The target was an SseB protein N-terminal domain-containing protein from Micromonosporaceae. Its binding site combined a largely hydrophobic helical surface with an exposed strand edge and neighbouring loops, and the binder was a nanobody that engaged it mainly through the CDR3 loop. All structures and binding effects described here were predicted by computation, not measured in a laboratory.

Target sequence: MESLTDGLPAGEAVLLVDPEWESDEEGAEPPIEAVVGVWPVGPDGTTGRFRSNPEYFPHFEESPSDPVDAMLRLALDGDTEMARLRTVLCDSTFALAMNGDGNPLVDRSPDDVLCVIVATSAPHRARVAAPDWRLTDLDQLLAVTAAEGYDALVNPGGPAPARLTVDFLRETAGGAGQDLPGPQRAVGRDGR

Starting nanobody: QVQLVESGGGLVQAGGSLRLSCAASGFTSGIQAMAWFRRAPGKEREFVAYIRWEDGSAEYTDSVKGRFTISRDHAKNTVSLQMNSLRPEDTAVYYCAKILELYNIYLFYWGQGTRVTVSA

Co-folded model of the target and the binder:
């Protein structure tokens, strides 16, 4: 706990805690191993750069494997912390599935949109049949999706898979993108 | 705990009918859309039908249009799939899915599936 908050003003941090952890008493501090990471909070109340916790350990079968997995599960449960999700994505590495010829693997999302496939941890990679993987940061992932005209499907087959649109990736990375075309949809009204 | 629970699967003769149901529980966020997918033996999961929660508009894959009807019940957070004029090629495990859009990202959750077998 203390190493994650070193250099922060006292009481100026928000913890990302394993959603599966439950305290035995009200107000109890989580153990360090249940803390996925922290956000510093600036003097004006703004969310700072996310710091992942290398001592985090997923104690439960349903515990998130990594900060992106944790945030997507919170979003699915109705905790809409978009600014915080964006900071987590900016500090994350994504394993991009490759088809063995130097090109990204493309597959359909559950809502039938063509996507490149990314995984945020080894358990998530294990659910994807791909001959090869390339590690990318958010800027590199954006470059691939924008160049190909595909969205990114994160952690398919997992408990909280997500399709991230090129527009979302551009806004998160701080790109100056204009109106980008949406990916082709196989089903749905109005091509969203 | 977030759950989608499908029911109503079973064995039916060709030309028969089944009604699948899916109950959603444990979600604190609203439902934006619900869908049915299916996976036939040896095949990939395919889209069957979806319904937008707010206005009830529905879309269907071509092979089921006119035979299947998706509907929702706001009070019970359930979606149903009425399947009529069933054919052997409709044999599959049917999965209910929740689709949630949060500012240009799309989140998905689906259940364990219910098996439908259509005998010739």
């Amino acid at each position: 706990m203390e190493s994650l908050t070193d250099g922060l003003p006292a009481g100026e941090a928000v913890l990302l805690v394993d959603p599966e952890w439950e305290s035995d008493e009200e107000g109890a501090e989580p153990p360090i191993e249940a803390v996925v990471g922290v956000w510093p909070v600036g003097p004006d109340g703004t969310t700072g750069r996310f710091r992942s916790n290398p001592e985090y350990f997923p104690h439960f079968e349903e515990s998130p494997s990594d900060p992106v997995d944790a945030m997507l599960r919170l979003a699915l449960d109705g905790d809409t912390e978009m600014a915080r999700l964006r900071t987590v994505l900016c500090d994350s590495t994504f394993a991009l599935a490759m088809n063995g010829d130097g090109n990204p693997l493309v597959d359909r999302s559950p809502d039938d949109v063509l996507c490149v496939i990314v995984a945020t941890s080894a358990p998530h990679r294990a659910r994807v049949a791909a001959p090869d993987w390339r590690l990318t940061d958010l800027d590199q992932l954006l470059a691939v999706t924008a160049a190909e005209g595909y969205d990114a499907l994160v952690n398919p087959g997992g408990p909280a898979p997500a399709r991230l649109t090129v527009d979302f990736l551009r806004e998160t990375a701080g790109g100056a993108g204009q109106d980008l075309p949406g990916p082709q949809r196989a089903v749905g009204r109005d091509g969203r | 705990q977030v759950q989608l629970v499908e029911s109503g699967g079973g064995l039916v003769q060709a030309g028969g009918s089944l009604r699948l149901s899916c109950a959603a529980s444990g979600f604190t966020s609203g439902i934006q859309a619900m869908a049915w997918f299916r996976r036939a033996p040896g095949k990939e999961r395919e889209f069957v039908a979806y319904i937008r929660w707010e206005d009830g508009s529905a879309e269907y894959t071509d092979s089921v249009k006119g035979r299947f009807t998706i509907s929702r019940d706001h009070a019970k957070n359930t979606v149903s799939l009425q399947m009529n004029s069933l054919r052997p090629e409709d044999t599959a495990v049917y999965y209910c899915a929740k689709i949630l859009e949060l500012y240009n990202i799309y989140l998905f959750y689906w259940g364990q599936g219910t098996r439908v077998t259509v005998s010739a």

Residues are numbered sequentially along each chain, not by an antibody scheme. In the starting model, binder residues Asn104, Tyr106 and Phe108 formed backbone hydrogen bonds with target Thr165, Arg163 and Pro161, respectively. Between them, binder Ile105 and Leu107 met hydrophobic side chains. Each mutant was made from, and compared with, the baseline: the best design up to that point.

## Mutant 1: Tyr109Phe

Tyr109Phe was predicted to be neutral, and the starting design remained the baseline. Both tyrosine and phenylalanine at this CDR3 position rested against target Leu76, suggesting that the hydroxyl added little. A new contact between binder Tyr103 and target Met82 brought no evident benefit.

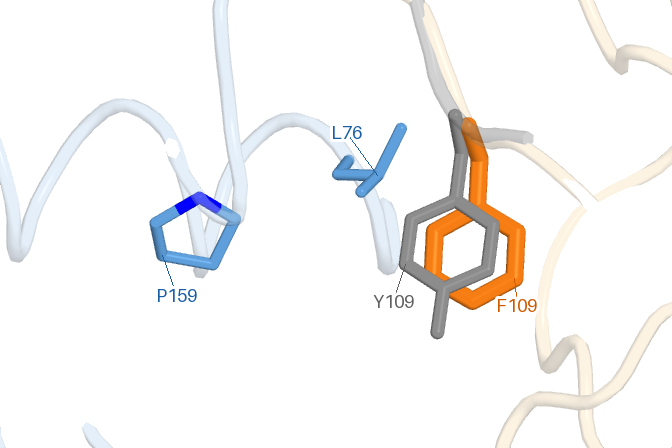
Tyr109Phe beside target Leu76 and Pro159, with the old side chain in gray, the new one in orange and target residues in blue. These views use one predicted model apiece and draw its polar contacts as dashes; some don't hold up in repeat predictions, and the text doesn't count them.

## Mutant 2: Tyr106Glu

The Tyr106Glu mutant was predicted to bind far more weakly and was dropped. The binder's tyrosine had lain against target Arg163 and Thr165, whereas the mutant could not be placed reliably. Glutamate might seem a natural partner for arginine, but its charge apparently could not replace the broad surface of a ring.

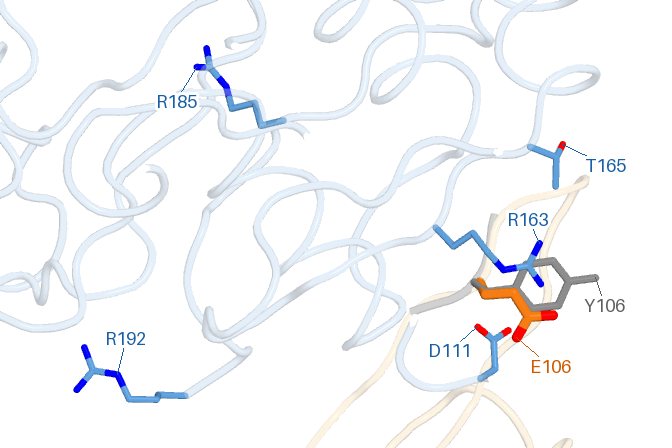
Tyr106Glu with target residues including Asp111, Arg163 and Thr165.

## Mutant 3: Phe108Tyr

Phe108Tyr gave a better predicted binder, which became the baseline. The ring kept its contacts with target Pro110, Asp111, Pro161, Ala162 and Arg163, and the tyrosine added hydrogen bonds to Asp111 and Arg163. The backbone bond to target Pro161 was no longer seen, while binder Tyr103 gained contact with target Met82. The hydroxyl probably helped by satisfying polar groups around an otherwise well-fitted ring.

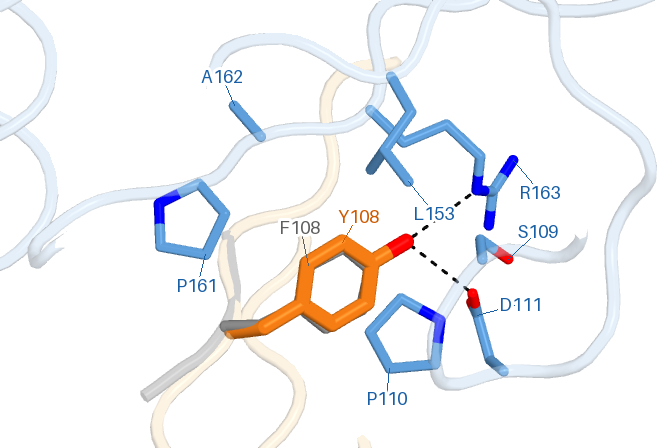
Phe108Tyr among target Pro110, Asp111, Pro161, Ala162 and Arg163.

## Mutant 4: Asn104Gly+Tyr108Phe

Asn104Gly+Tyr108Phe was predicted to be tolerated, with no gain, so neither mutation was kept. Glycine preserved the backbone hydrogen bonds to target Thr165 but lost asparagine's contact with Phe168. Phenylalanine gave up the hydrogen bonds to target Asp111 and Arg163, and binder Leu107 regained a contact with target Leu72. Given mutant 3, a penalty might have been expected. Glycine may have compensated, though the contacts did not clearly show how.

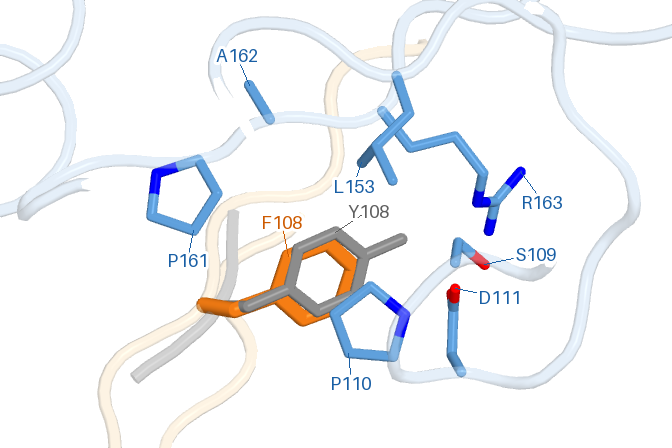
Tyr108Phe among target Pro110, Asp111, Pro161, Ala162 and Arg163.

## Mutant 5: Tyr106Gln

Tyr106Gln was predicted to be strongly deleterious, and the baseline stood. Where tyrosine had covered target Arg163 and Thr165, glutamine yielded no trustworthy model of the complex. Since glutamine is uncharged, the earlier glutamate result probably reflected loss of the ring and not simply an unwanted charge.

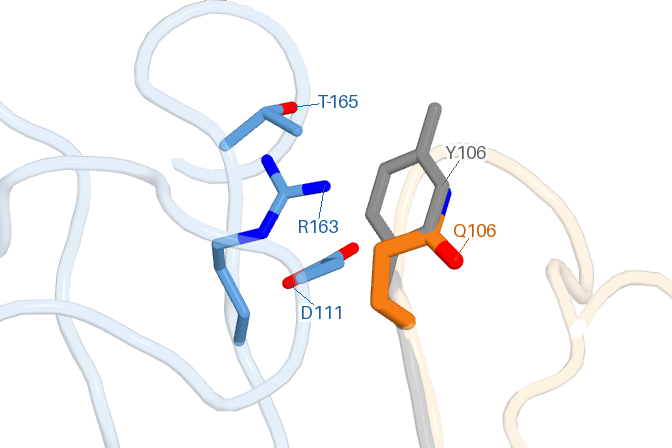
Tyr106Gln beside target Asp111, Arg163 and Thr165.

## Mutant 6: Tyr108Thr

With Tyr108Thr, the nanobody was a far poorer predicted binder, so tyrosine stayed. No dependable bound arrangement emerged, leaving the new contacts unknown. Threonine also carries a hydroxyl, but its short, branched side chain presumably could neither fill the space by target Pro110 and Pro161 nor reach tyrosine's hydrogen-bonding partners.

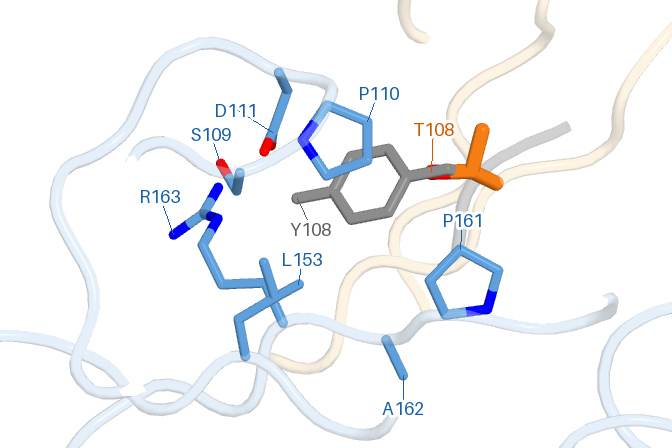
Tyr108Thr with target Pro110, Asp111, Pro161 and Arg163.

## Mutant 7: Leu107Phe

Leu107Phe was predicted to be neutral and was not carried forward. In the baseline, the leucine touched target Ala75, Leu76 and Ala162, where helix met strand. Phenylalanine kept these contacts and also reached Leu72. The larger ring evidently fitted, but extra hydrophobic contact alone seemed to offer little here.

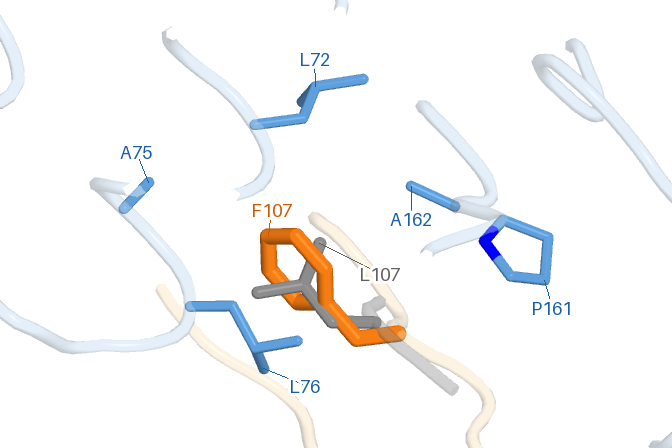
Leu107Phe with target Leu72, Ala75, Leu76 and Ala162.

## Mutant 8: Tyr106Val

The Tyr106Val mutant was predicted to bind more weakly, leaving the baseline unchanged. Valine retained both the backbone hydrogen bond and the packing with target Arg163, but lost contact with Thr165. Its preference for extended backbones may have preserved the strand pairing, although it was apparently too small to span both target residues.

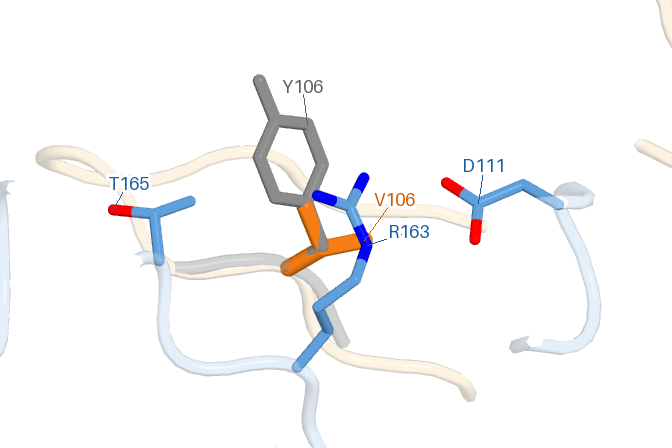
Tyr106Val beside target Asp111, Arg163 and Thr165.

## Mutant 9: Ile105His

Ile105His was predicted to be highly damaging and was discarded. The binder's isoleucine had nestled against target Leu164 and Phe168, and with histidine the binding geometry became uncertain. A likely reason is that this greasy patch offered no partners for the polar nitrogens of an imidazole ring.

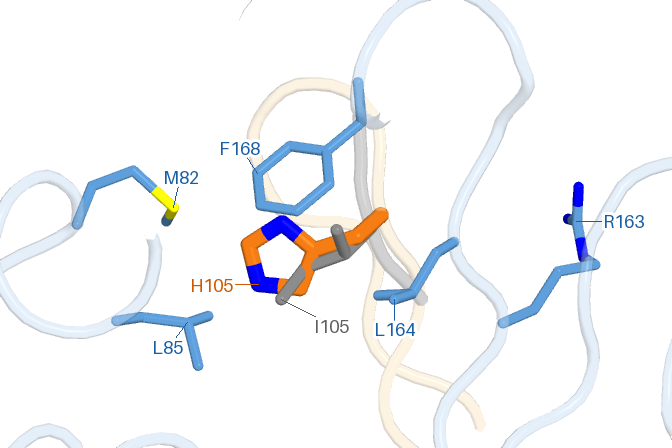
Ile105His with target Met82, Leu85, Leu164 and Phe168.

## Mutant 10: Leu107His

The Leu107His mutant was predicted to bind far more tightly and became the baseline, carrying Tyr108 with it. Histidine kept the contact with target Leu76 but lost those with Ala75 and Ala162. The gains appeared elsewhere: binder Leu102 met target Leu76, binder Tyr103 hydrogen-bonded to target Asp79, and binder Tyr108 reached target Leu153.

Histidine's own contacts did not explain the result. It may have let the whole loop settle more favourably than leucine or phenylalanine did, which is a reason to inspect a mutation's neighbours as closely as the mutation itself.

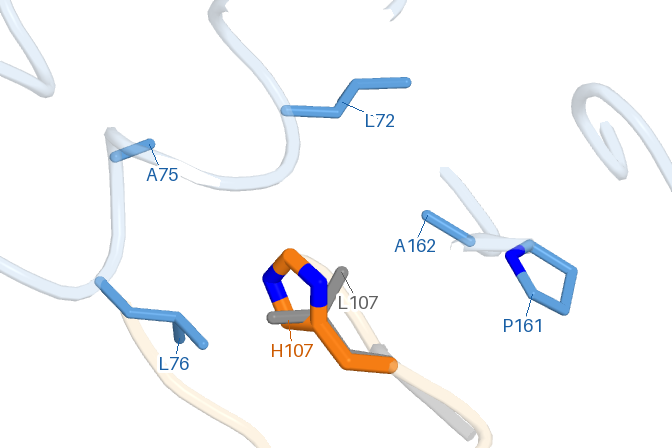
Leu107His with target Leu72, Ala75, Leu76 and Ala162.

## Mutant 11: Tyr103Leu

Tyr103Leu was predicted to be tolerated but did not displace the baseline. Leucine maintained the contact with target Met82 while giving up the hydrogen bond to Asp79. This suggested that neither that bond nor the aromatic ring was essential at this position.

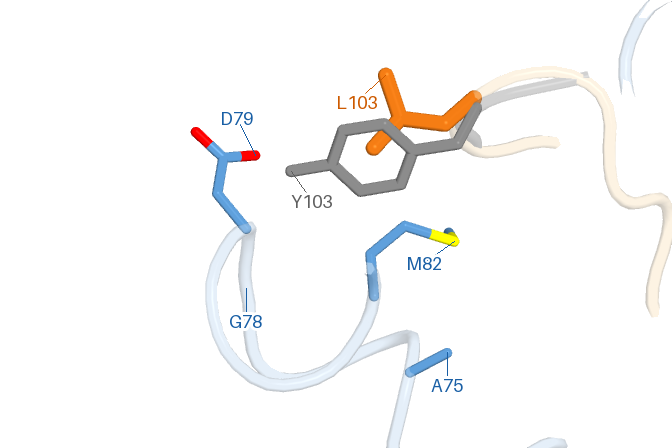
Tyr103Leu near target Ala75, Gly78, Asp79 and Met82.

## Mutant 12: Leu100Val+Tyr103Lys

Leu100Val+Tyr103Lys was predicted to be advantageous, and both mutations entered the baseline. Binder Leu100 had made no persistent target contact, and valine only grazed target Leu76. Lysine kept the contact with target Met82 and replaced the hydrogen bond to Asp79 with a salt bridge. Its hydrocarbon stem and charged tip suit such a pairing of nonpolar and acidic neighbours. That offers a plausible explanation, but neither mutation was tested alone, so the credit could not be assigned.

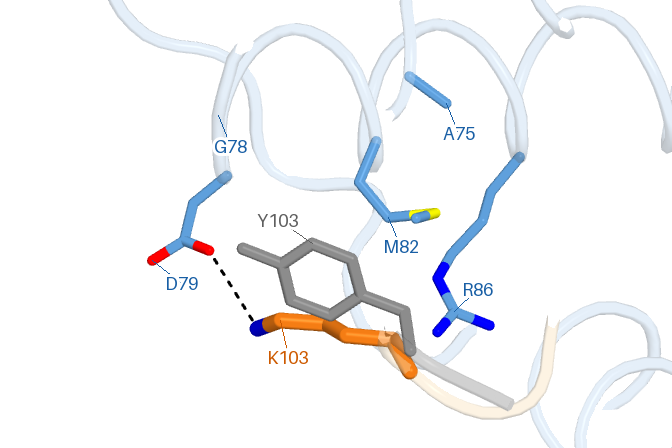
Tyr103Lys near target Asp79, Met82 and Arg86.

## Mutant 13: His107Leu

His107Leu produced a far poorer predicted binder, so histidine was retained. Leucine touched target Ala75 as well as Leu76, and binder Tyr109 gained a hydrogen bond to the Leu76 backbone. However, binder Lys103 lost its salt bridge, and binder Leu102 and Tyr108 lost their respective contacts with target Leu76 and Leu153. These losses mirrored the gains in mutant 10, supporting the idea that histidine helped position the surrounding loop.

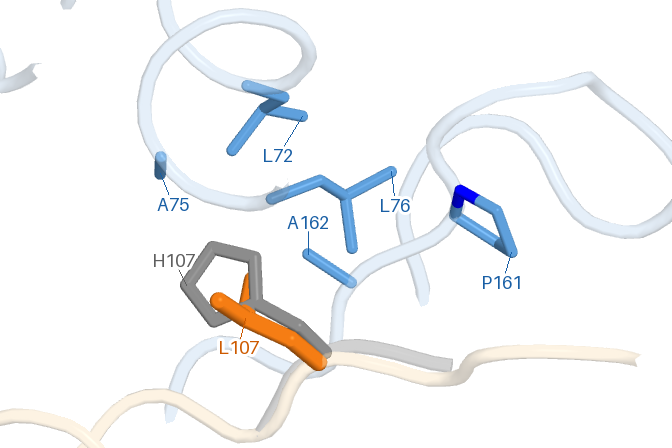
His107Leu with target Leu72, Ala75, Leu76 and Ala162.

## Mutant 14: Asn104Leu+Tyr108Trp

Together, Asn104Leu+Tyr108Trp were predicted to be severely deleterious, and neither was adopted. Leucine kept the backbone bonds to target Thr165 and the contact with Phe168, but packed against Asp167 in place of Thr165. Tryptophan touched the same target residues as tyrosine, yet lost the hydrogen bonds to Asp111, Arg163 and the Pro161 backbone. Binder Lys103 also lost its salt bridge, while binder Leu102 gained contact with target Met82. The missing polar interactions probably mattered, although neither mutation could be blamed individually.

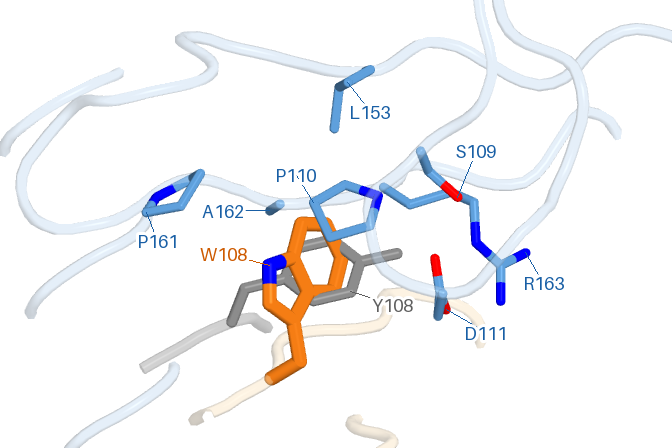
Tyr108Trp among target Pro110, Asp111, Leu153, Pro161 and Arg163.

## Mutant 15: Tyr106Gln

Tyr106Gln, now made in the baseline from mutant 12, was predicted to bind more weakly and was not kept. Glutamine held the backbone bond and packing with target Arg163 but, like valine, lost Thr165. The penalty was milder than in mutant 5, perhaps because the intervening mutations helped hold the loop in place.

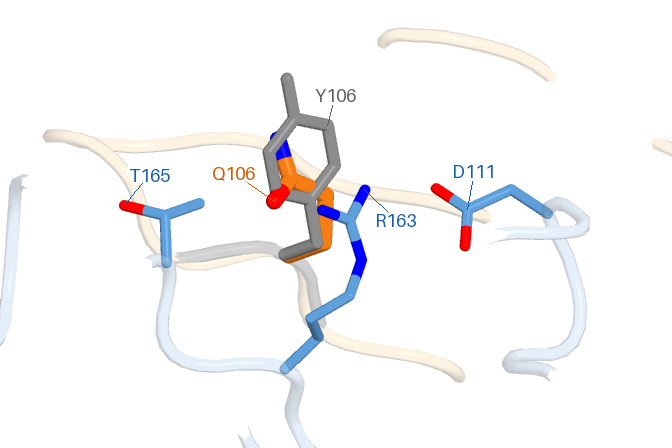
Tyr106Gln beside target Asp111, Arg163 and Thr165.

## What the predictions favoured

The best design was mutant 12, which carried Leu100Val+Tyr103Lys+Leu107His+Phe108Tyr and was predicted to bind far more tightly than the starting nanobody.

Final sequence: QVQLVESGGGLVQAGGSLRLSCAASGFTSGIQAMAWFRRAPGKEREFVAYIRWEDGSAEYTDSVKGRFTISRDHAKNTVSLQMNSLRPEDTAVYYCAKIVELKNIYHYYWGQGTRVTVSA

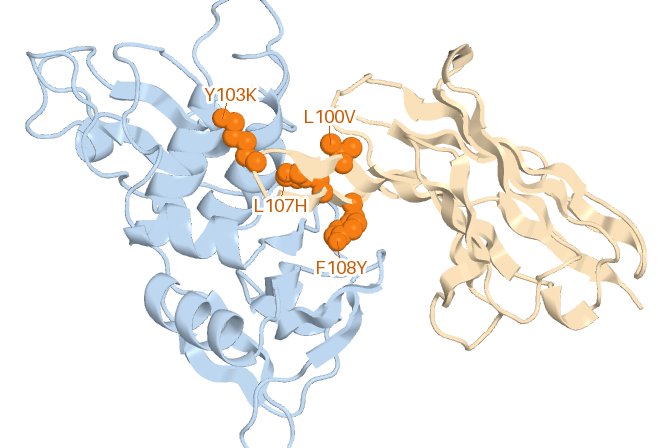
The final complex, with the target in pale blue, the binder in pale orange and side chains that differ from the start as orange spheres.

The predictions favoured a CDR3 that paired its backbone with target Pro161, Arg163 and Thr165, while binder framework residues Phe37 and Trp110 rested against target Pro110. Along that loop, they favoured hydrophobic isoleucine at binder position 105 against target Met82, Leu164 and Phe168, and tyrosine at 106 spanning target Arg163 and Thr165. Tyrosine was also preferred at 108, where it combined ring packing with hydrogen bonds to target Asp111 and Arg163.

On the helical side, histidine was favoured at binder position 107, apparently for its effect on neighbouring contacts. Lysine at 103, facing target Asp79, was favoured in combination with valine at 100. There was some latitude at 103, which tolerated leucine in place of tyrosine, and at 109, which tolerated phenylalanine.

The predictions argued against histidine at binder position 105, glutamate, glutamine or valine at 106, a return to leucine at 107, threonine at 108, and leucine at 104 combined with tryptophan at 108. Overall, they favoured preserving the strand pairing and its well-fitted side chains while satisfying nearby charged groups, over simply adding hydrophobic bulk.